# Substitutions in a nanobody against a bacterial response regulator

The target is a response regulator from Rhodocytophaga aerolata, or possibly one domain of it. Proteins of this family typically relay signals in bacterial two-component systems.

Target sequence: MKNVTTILIVDDDEASSYLIKDTLQELAITDKVKTVYNGKQALDYLEATLGTTQADESEQGTTLILLDLNMPVMNGFEFLDEFTANYESILNKVSICILTSSVSSKDISRAGRYSIAGFITKPLTVDNLLPILEKER

Starting nanobody (VHH) sequence: QVKLEESGGGLVQAGRSLRLSCAASEHTGDDYLLGWFRQAPGKERESVAVINGANGSTSYADSVKGRFTISRDNAKKTLYLQMNSLKPEDTAVYYCAAFALRVPNSESWGQGTQVTVSS

Predicted complex (target, then binder):
């Protein structure tokens, strides 16, 4: 559990983000929780916070992204494409968990193209998130 | 990689039950997302039920909630779909699938088993 130091919620739905934050407070794994509302804002945040090249890797934890798929401006898959193609220097600092309201076979198959830490159907709960956190050690 | 084989399909009257089985060639442990999917004639493949290998949490399509139950037996390397109160609209080829988390392009699909529900 201590390997995750930051959680980035990428979700355009305020009610969903509120419920996610409530679950995260119950777990109390980090006080660094940030919410953005589309993939473009997620890329901007990651570049601003992890884009430096001088980070000391031995003391830096993982940023866990809870990524919704359906968002305006840049959806979850567009984010995954851009992030994996153009942000290679920070890929190892980030783990991505898809958090979605439906289980479309197209979405699951497309998500399988990427190295994802998890695929969770909303709502987020302590029980469905804990196994992902334990694998981050 | 993981090889999957479905069984248990067939012709059944509406209101009856069927249980589908999916045998895996190797353990699909806590690093897998497992599921049942279906494709009716002329339609796209849709998810029916998904189970998380790590903690057993499940998700269902709205059209099957309360009627279908996904489960697994790790000792037998088998995924099940219990289908109760079947409707003609459930007629489809049913597929099981396994997705290894953290491994890109790891999806495995069975060949499918036909379920036909007559009115």
């Amino acid at each position: 559990m201590k390997n995750v130091t930051t959680i980035l919620i990428v979700d355009d739905d305020e009610a969903s983000s509120y419920l996610i934050k409530d679950t995260l407070q119950e777990l109390a794994i980090t006080d660094k929780v940030k919410t953005v509302y589309n993939g473009k804002q997620a890329l901007d945040y990651l570049e601003a916070t992890l884009g430096t090249t001088q980070a000391d890797e031995s003391e830096q934890g993982t940023t866990l992204i809870l990524l919704d798929l359906n968002m305006p401006v840049m959806n979850g898959f567009e984010f995954l494409d851009e992030f994996t193609a153009n942000y290679e220097s920070i890929l190892n600092k980030v783990s991505i968990c898809i958090l979605t309201s439906s289980v479309s076979s197209k979405d699951i198959s497309r998500a399988g193209r990427y190295s994802i830490a998890g695929f969770i159907t909303k709502p987020l709960t302590v029980d469905n998130l804990l196994p992902i956190l334990e694998k981050e050690r | 990689q993981v090889k999957l084989e479905e069984s248990g399909g067939g012709l059944v009257q509406a209101g009856r039950s069927l249980r589908l089985s999916c045998a895996a060639s190797e353990h699909t442990g806590d690093d897998y997302l497992l599921g049942w999917f279906r494709q009716a004639p002329g339609k796209e493949r849709e998810s029916v039920a998904v189970i998380n290998g790590a903690n057993g949490s499940t998700s269902y399509a709205d059209s099957v909630k309360g009627r279908f139950t996904i489960s697994r037996d790790n000792a037998k390397k088998t995924l099940y779909l219990q289908m109760n109160s079947l409707k003609p609209e459930d007629t489809a080829v049913y597929y099981c699938a396994a997705f290894a988390l953290r491994v890109p392009n790891s999806e495995s699909w069975g060949q499918g088993t036909q379920v036909t529900v007559s009115s």

The modelled site lies toward the target's C-terminus. It takes in a helix around Ser105 to Arg113, a loop from Tyr114 to Ala117, a strand from Gly118 to Thr121, and a second helix around Asp127 to Glu136. Numbering is sequential along each chain and follows no antibody scheme.

All structures here are computer-generated, and all effects on binding are predicted from them rather than measured. Each candidate is made from, and compared with, the parent sequence, meaning the best design so far. Substitutions are always in the binder, whose three variable loops are CDR1, CDR2 and CDR3.

## Candidate 1: Asn55Ser/Val103Ile

This pair shortens a polar side chain in CDR2 and enlarges a hydrophobic one in CDR3. The starting binder cannot be placed reliably on the target, so neither original residue has known partners.

Once Asn55Ser/Val103Ile is made, the binder is predicted to grip the target about as tightly as the parent sequence does. Its placement stays uncertain, leaving no contacts to interpret, and the pair is dropped.

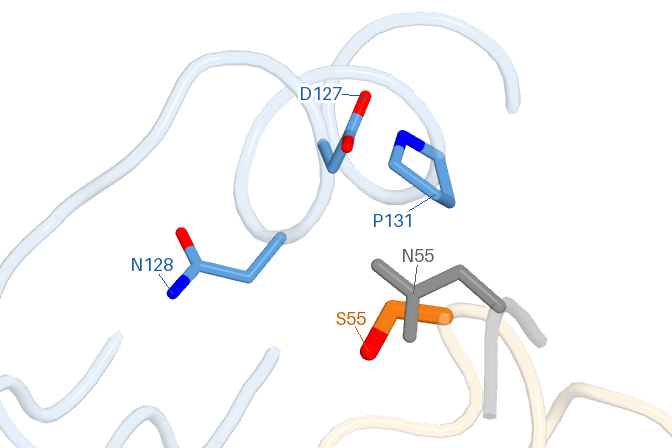
Asn55Ser, with the old side chain in gray, the new one in orange, and target Asp127, Asn128 and Pro131 in blue. In every panel, a dashed line is a polar contact in that particular model; the text goes by what most predictions agree on, which may be fewer bonds.

## Candidate 2: Arg102Tyr

A neutral aromatic ring replaces a positively charged CDR3 side chain whose contacts are still undefined.

Put simply, Arg102Tyr is expected to make this binder stick less tightly. Without a dependable model of either complex, the cause is unclear. Arg102 stays.

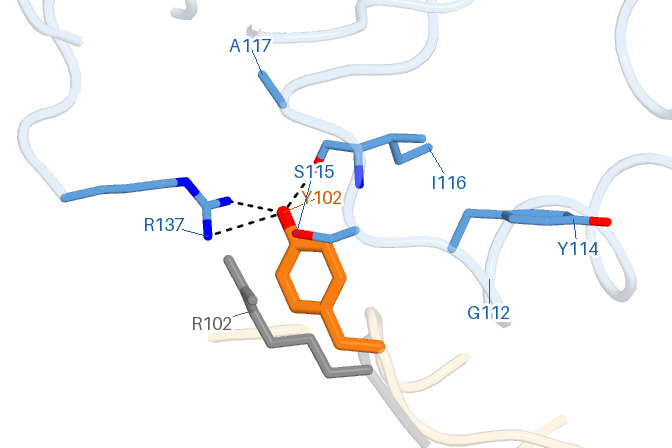
Arg102Tyr, with the old binder laid onto the new pose, near target Tyr114, Ser115, Ile116 and Ala117.

## Candidate 3: Gly56Pro

In CDR2, the most flexible residue gives way to the most constrained. No contacts can be assigned to Gly56.

The predicted verdict on the Gly56Pro variant is beneficial. The binder now takes a defined position, although Pro56 makes no consistent contact with the target. Proline may help indirectly, by limiting the shapes the loop can adopt. This candidate becomes the parent sequence.

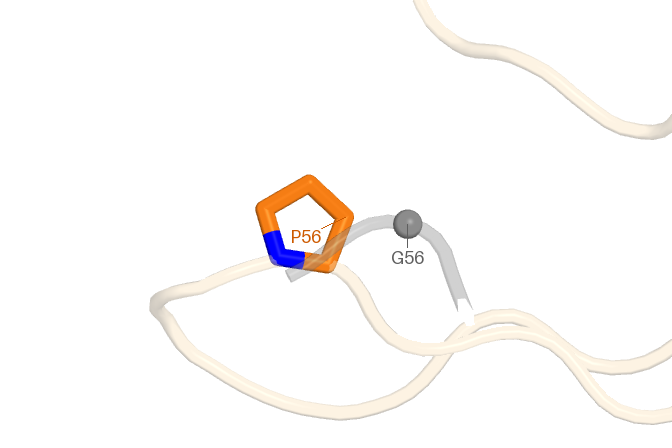
Gly56Pro, with no target residue close enough to be drawn.

## Candidate 4: Leu101Phe

Leu101 in CDR3 only grazes target Ile116, Ala117 and Gly118. Phenylalanine is also hydrophobic, but larger and flatter.

Leu101Phe appears beneficial to binding in the model. The ring rests against target Ala117, Gly118 and Phe119, plausibly because alanine and glycine leave the backbone accessible to a broad, flat group. Elsewhere, binder Ser106 gains a backbone-to-backbone hydrogen bond with target Gly112, while binder Ser59 loses its hydrogen bond to target Thr121. Phe101 is carried forward.

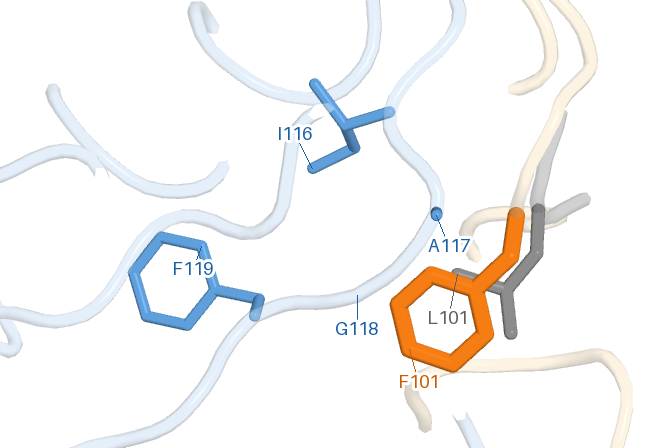
Leu101Phe beside target Ile116, Ala117, Gly118 and Phe119.

## Candidate 5: Leu33Ile/Asn105Arg

Leu33 in CDR1 lies against target Phe119, and the backbone of Asn105 in CDR3 hydrogen-bonds to that of target Gly112 and Arg113.

Leu33Ile/Asn105Arg is computed to be neutral for binding. The binder shifts, bringing Ile33 onto target Ile108 and leaving Arg105 just brushing target Arg113. In the binder's framework, Phe37 trades target Ser105 and Ile108 for Ser109, and Glu44 loses a salt bridge to target Lys106, while binder Ser47 and Val50 gain contacts. Gains and losses seem to cancel, and the parent sequence stands.

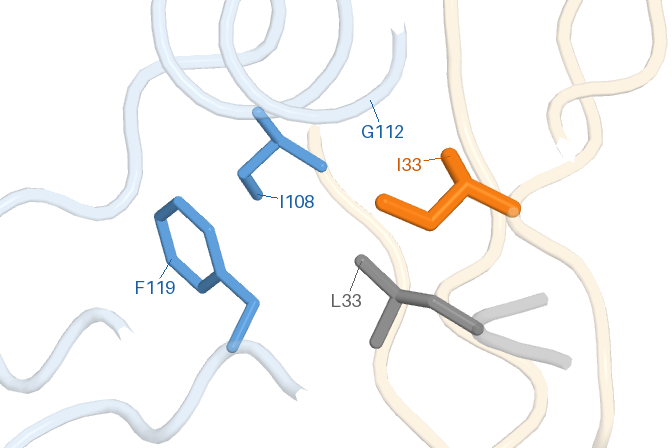
Leu33Ile with target Ile108, Gly112 and Phe119.

## Candidate 6: Arg102Leu

In the current parent sequence, Arg102 makes backbone hydrogen bonds to target Ser115 and Ile116, lies along Ala117 and Lys135, and forms a salt bridge with Glu136. Leucine is shorter and uncharged.

With Arg102Leu in place, the binder is predicted to hold the target far more loosely, and it no longer has a reliable position. Leucine cannot pair with target Glu136, so the arginine's charge and reach probably help anchor CDR3. That would also account for the tyrosine result. The substitution is discarded.

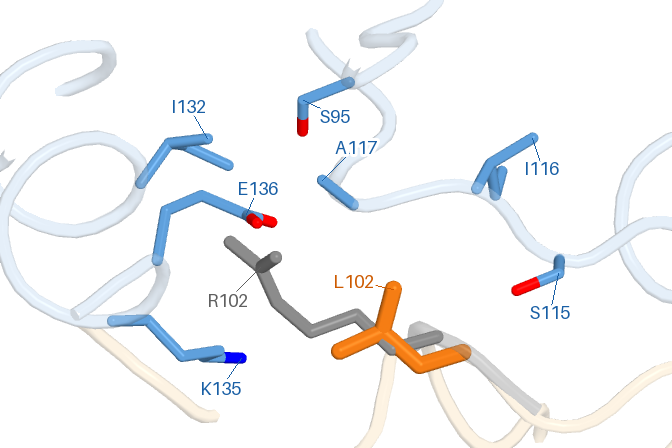
Arg102Leu among target Ser115, Ile116, Ala117, Lys135 and Glu136.

## Candidate 7: Asp31Asn/Ser57Asn

Asp31 in CDR1 forms a salt bridge with target Lys135, whereas Ser57 in CDR2 has no regular partner.

In short, Asp31Asn/Ser57Asn makes the modelled binder stick more tightly. Asn31 hardly reaches target Lys135, but Asn57 meets target Asn128 and binder Ser59 settles against target Thr121. Binder Arg45 and Ser47 lose contact with target Ser105. The added CDR2 packing may outweigh the lost interactions, though neither substitution is tested alone. Both are kept.

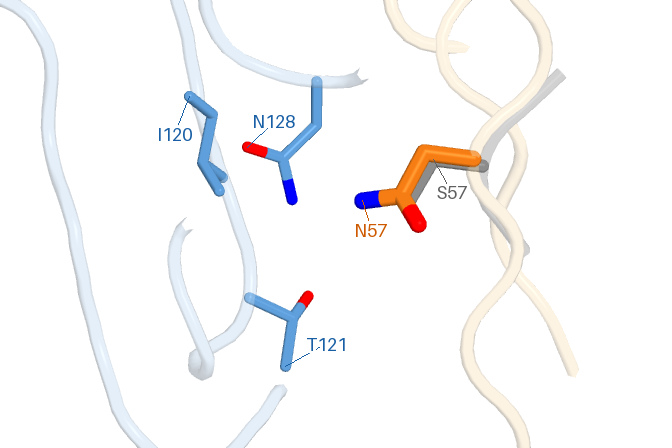
Ser57Asn near target Ile120, Thr121 and Asn128.

## Candidate 8: Ser59Thr/Phe101His

Ser59 in CDR2, which touches target Thr121, gains a methyl group. Phe101, which covers target Ala117 to Phe119, takes a smaller, more polar ring.

For the Ser59Thr/Phe101His variant, the computed verdict is strongly detrimental. No trustworthy arrangement of the complex emerges. Histidine may be a poor substitute for the hydrophobic ring, but threonine could share the responsibility. Neither is retained.

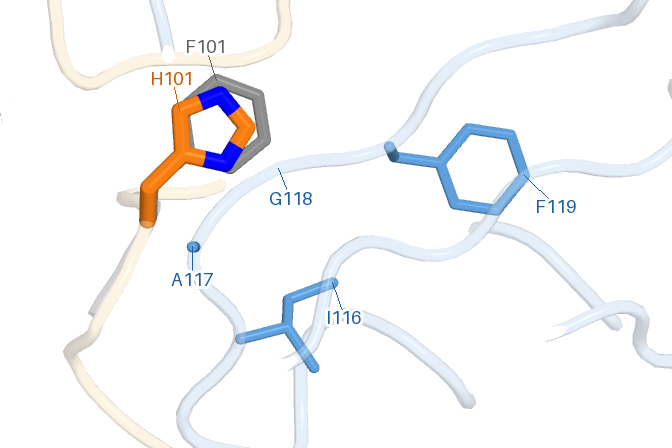
Phe101His beside target Ile116, Ala117, Gly118 and Phe119.

## Candidate 9: Asn52Glu

Asn52 in CDR2 makes only glancing contact with target Phe119. Glutamate adds length and a negative charge.

Asn52Glu appears detrimental to predicted binding. Glu52 reaches target Ile120 and binder Asn55 meets target Asp127, but binder Asn57 leaves target Asn128. A likely cost is that a carboxylate gives up water to sit against a hydrophobic residue. Asn52 remains.

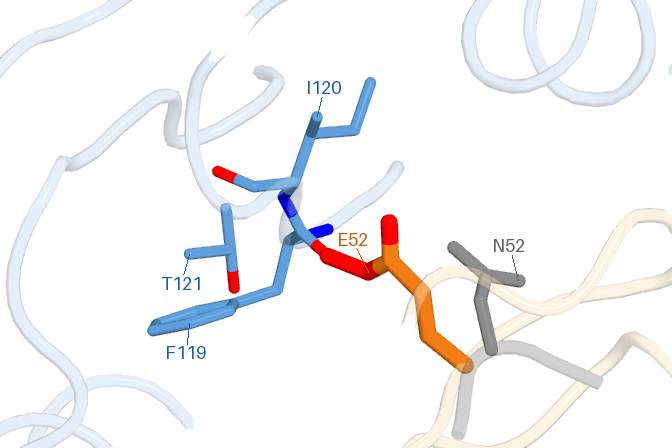
Asn52Glu alongside target Phe119, Ile120 and Thr121.

## Candidate 10: Phe101Leu/Arg102Phe

This pair moves the aromatic ring one place along CDR3. In the parent sequence, Phe101 covers target Ala117 to Phe119, while Arg102 engages target Ser115 to Ala117 and Glu136.

Phe101Leu/Arg102Phe is predicted to be highly unfavorable for binding, and the binder's position becomes uncertain. Candidate 4 already favors phenylalanine over leucine at 101, and a ring at 102 cannot form the salt bridge, so both changes may contribute. The pair is set aside.

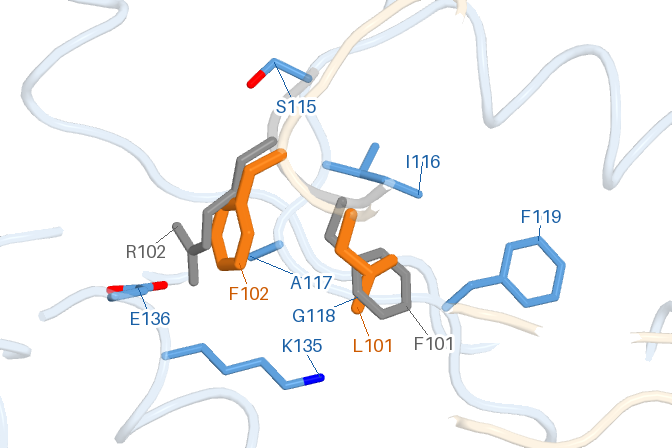
Phe101Leu/Arg102Phe with target Ser115 to Phe119, Lys135 and Glu136.

## Candidate 11: Ala54Ile/Phe99Asp

Ala54 in CDR2 has no lasting contact with the target. Phe99 in CDR3 leans on target Ile108.

Once Ala54Ile/Phe99Asp is made, the expected grip is much looser than that of the parent sequence, and the complex cannot be modelled with confidence. Putting a charge where a ring meets a hydrophobic helix surface is the likelier cause, although the effect of Ile54 cannot be separated. Both are dropped.

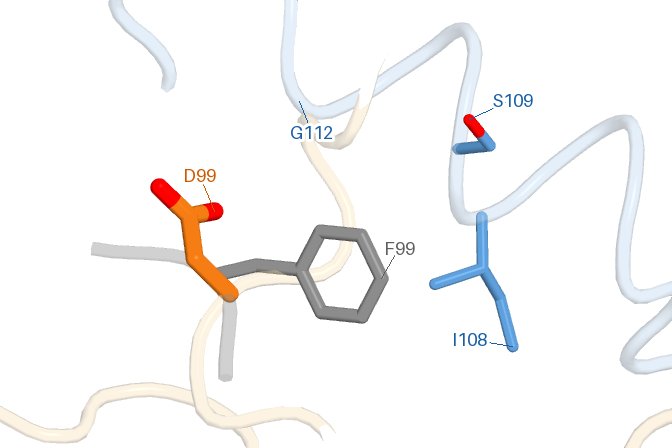
Phe99Asp, with the variant laid onto the earlier design's pose, near target Ile108, Ser109 and Gly112.

## Candidate 12: Ala54Val/Ser106Gln

Two small residues grow. Ala54 has no steady partner, and Ser106 in CDR3 lightly touches target Gly112.

Simply put, Ala54Val/Ser106Gln is predicted to make the binder stick less tightly. Neither new residue holds a contact. Binder Leu33 gains target Ile108, and binder Ser47 and Val50 gain target Val103, but binder Phe101 and Arg102 both come off target Ala117. Added bulk at either position may unsettle CDR3. The parent sequence is unchanged.

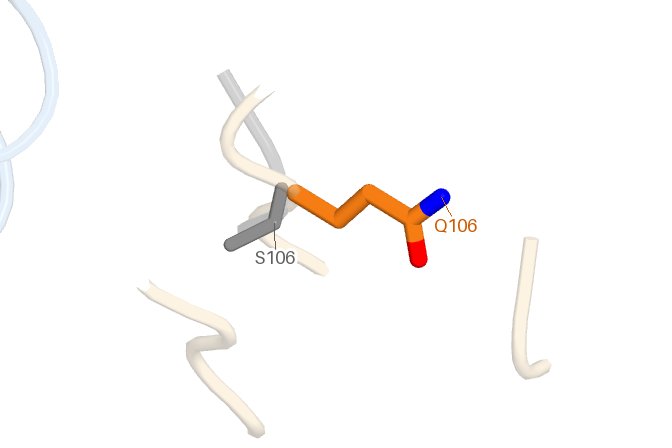
Ser106Gln, with the old binder laid onto the new pose and no target residue near enough to be drawn.

## Candidate 13: Ser59Pro

Ser59 sits against target Thr121. Proline removes both its hydroxyl and its backbone amide hydrogen.

The model's verdict on the Ser59Pro variant is severely detrimental. Pro59 contacts target Val103 and Ile108 instead, and binder Asn57 loses target Asn128. Binder Leu33, Phe99 and Arg102 all pick up contacts, a reminder that new contacts need not mean a better design. Proline may distort this end of CDR2, and Ser59 is retained.

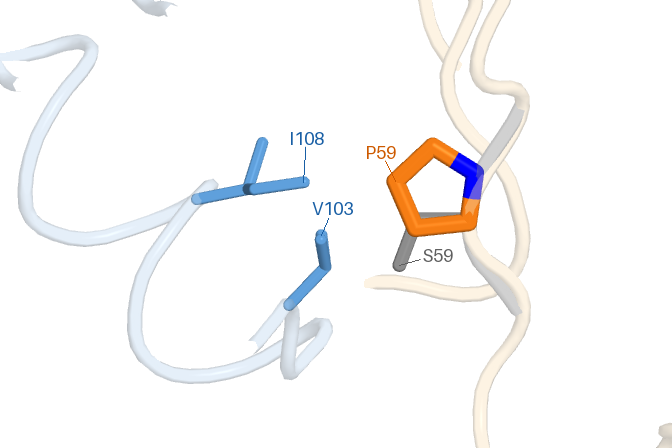
Ser59Pro, with the old binder laid onto the new pose, beside target Val103 and Ile108.

## Candidate 14: Asp30Leu

Asp30 in CDR1 lies against target Lys135 and forms a salt bridge with it. Leucine has a similar branched shape without the charge.

In the prediction, Asp30Leu appears detrimental to binding. Leu30 finds no stable partner, and a new contact between binder Asn55 and target Asn128 does not compensate. The lost charge pair is the probable cause, and Asp30 stays.

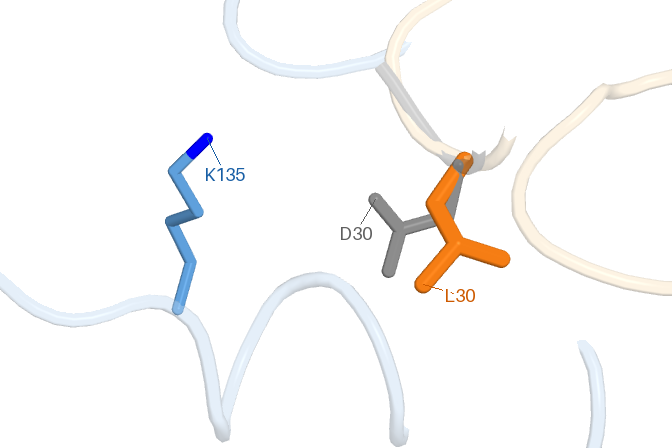
Asp30Leu next to target Lys135.

## Candidate 15: Asn55Ile/Asn57Gln

In CDR2, Asn55 touches target Pro131 and Asn57 touches target Asn128. The first becomes hydrophobic, and the second keeps its amide on a longer stem.

Asn55Ile/Asn57Gln is computed to be favorable for binding. Ile55 nestles among target Ile120, Asn128, Pro131 and Ile132. Gln57 takes over from binder Ser59 against target Thr121 and hydrogen-bonds to that residue's backbone. Binder Val50 also gains target Ile108, and binder Phe99 gains target Ala111 and Gly112.

Isoleucine seems to suit the largely nonpolar patch between strand and helix, while glutamine has the reach to bond to the strand. Their separate contributions are unknown, and both enter the parent sequence.

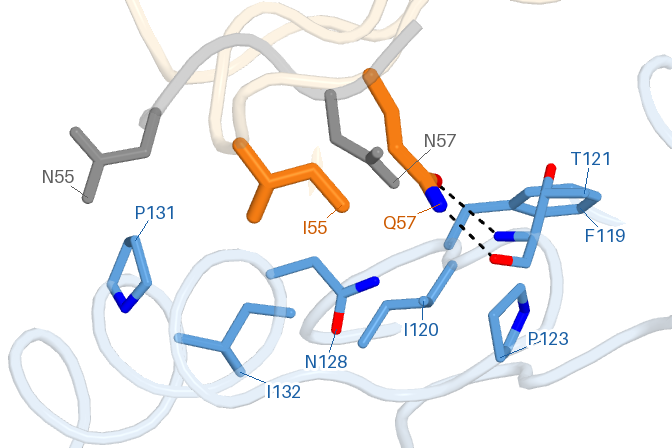
Asn55Ile/Asn57Gln among target Ile120, Thr121, Asn128, Pro131 and Ile132.

## Candidate 16: Glu107Leu

Glu107 in CDR3 rests on target Ser109 and hydrogen-bonds to it. Leucine offers a purely nonpolar side chain.

After Glu107Leu, the binder is predicted to grip more tightly than the parent sequence does. Leu107 keeps the packing on target Ser109 without the hydrogen bond. The contacts alone do not explain the gain, but that bond may not have repaid the cost of partly burying a charge. Leu107 is carried forward.

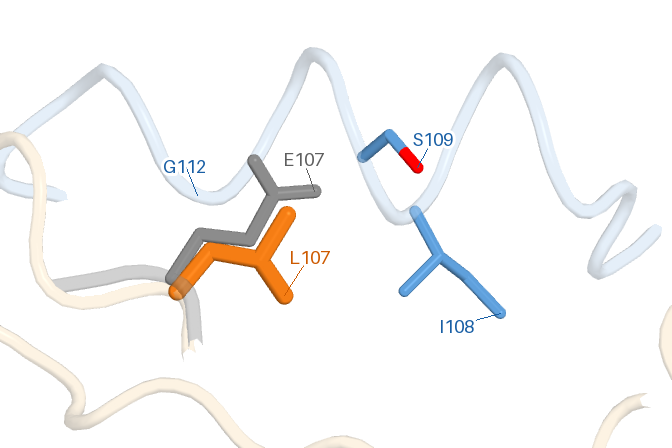
Glu107Leu near target Ile108, Ser109 and Gly112.

## Candidate 17: Phe101Ile

Phe101 still spans target Ala117, Gly118 and Phe119. Isoleucine is hydrophobic too, but branches close to the backbone.

Put simply, Phe101Ile is expected to make this binder stick far less tightly. Ile101 contacts target Ile116 and Ala117 and no longer covers Gly118 and Phe119. Together with the leucine result, this suggests that the position needs a ring's reach and flatness as well as hydrophobicity. Phe101 is kept.

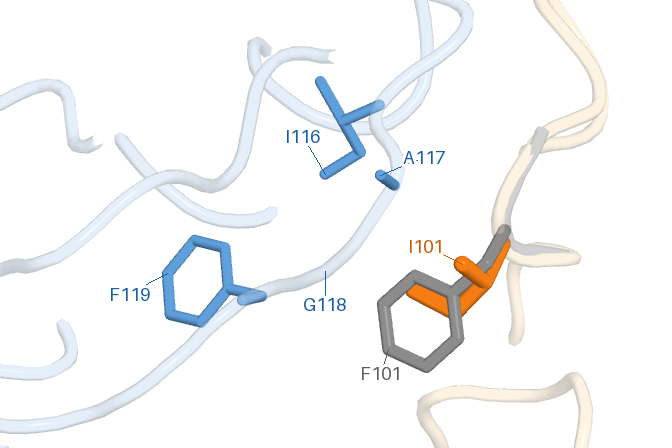
Phe101Ile beside target Ile116, Ala117, Gly118 and Phe119.

## The final design

The best design is candidate 16, which carries Asp31Asn/Asn55Ile/Gly56Pro/Ser57Gln/Leu101Phe/Glu107Leu relative to the start. It is predicted to bind far better than the starting nanobody, and its interface is modelled with confidence.

Final sequence: QVKLEESGGGLVQAGRSLRLSCAASEHTGDNYLLGWFRQAPGKERESVAVINGAIPQTSYADSVKGRFTISRDNAKKTLYLQMNSLKPEDTAVYYCAAFAFRVPNSLSWGQGTQVTVSS

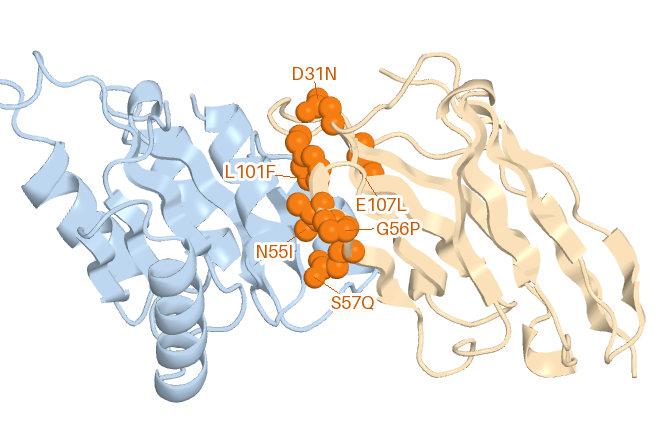
The whole final complex, with the target pale blue, the binder pale orange, and side chains that differ from the start as orange spheres.

## What this target wants from a binder

The predictions favor an interface centered on CDR3. A flat, hydrophobic ring at binder position 101 covers target Ala117 to Phe119, and arginine at 102 pairs with target Glu136. Binder Phe99 covers target Ile108, helped by binder Leu33 and Phe37. The backbones of binder residues 102, 105 and 106 hydrogen-bond to the target between Gly112 and Ile116.

Around this core, the models favor an acidic residue at binder position 30 for target Lys135, and leucine over glutamate at 107. In CDR2 they favor hydrophobic Ile55 together with the long amide of Gln57. They also prefer proline at 56, which ends up against target Asp127, and neutral Asn52, which in the final model hydrogen-bonds to the backbone of target Phe119.

The predictions argue against replacing binder Arg102 or Asp30 with hydrophobic residues, and against aliphatic side chains at 101, glutamate at 52 and proline at 59. Aspartate at 99, histidine at 101 and extra bulk at 54 or 106 also look risky, though that evidence comes only from paired substitutions.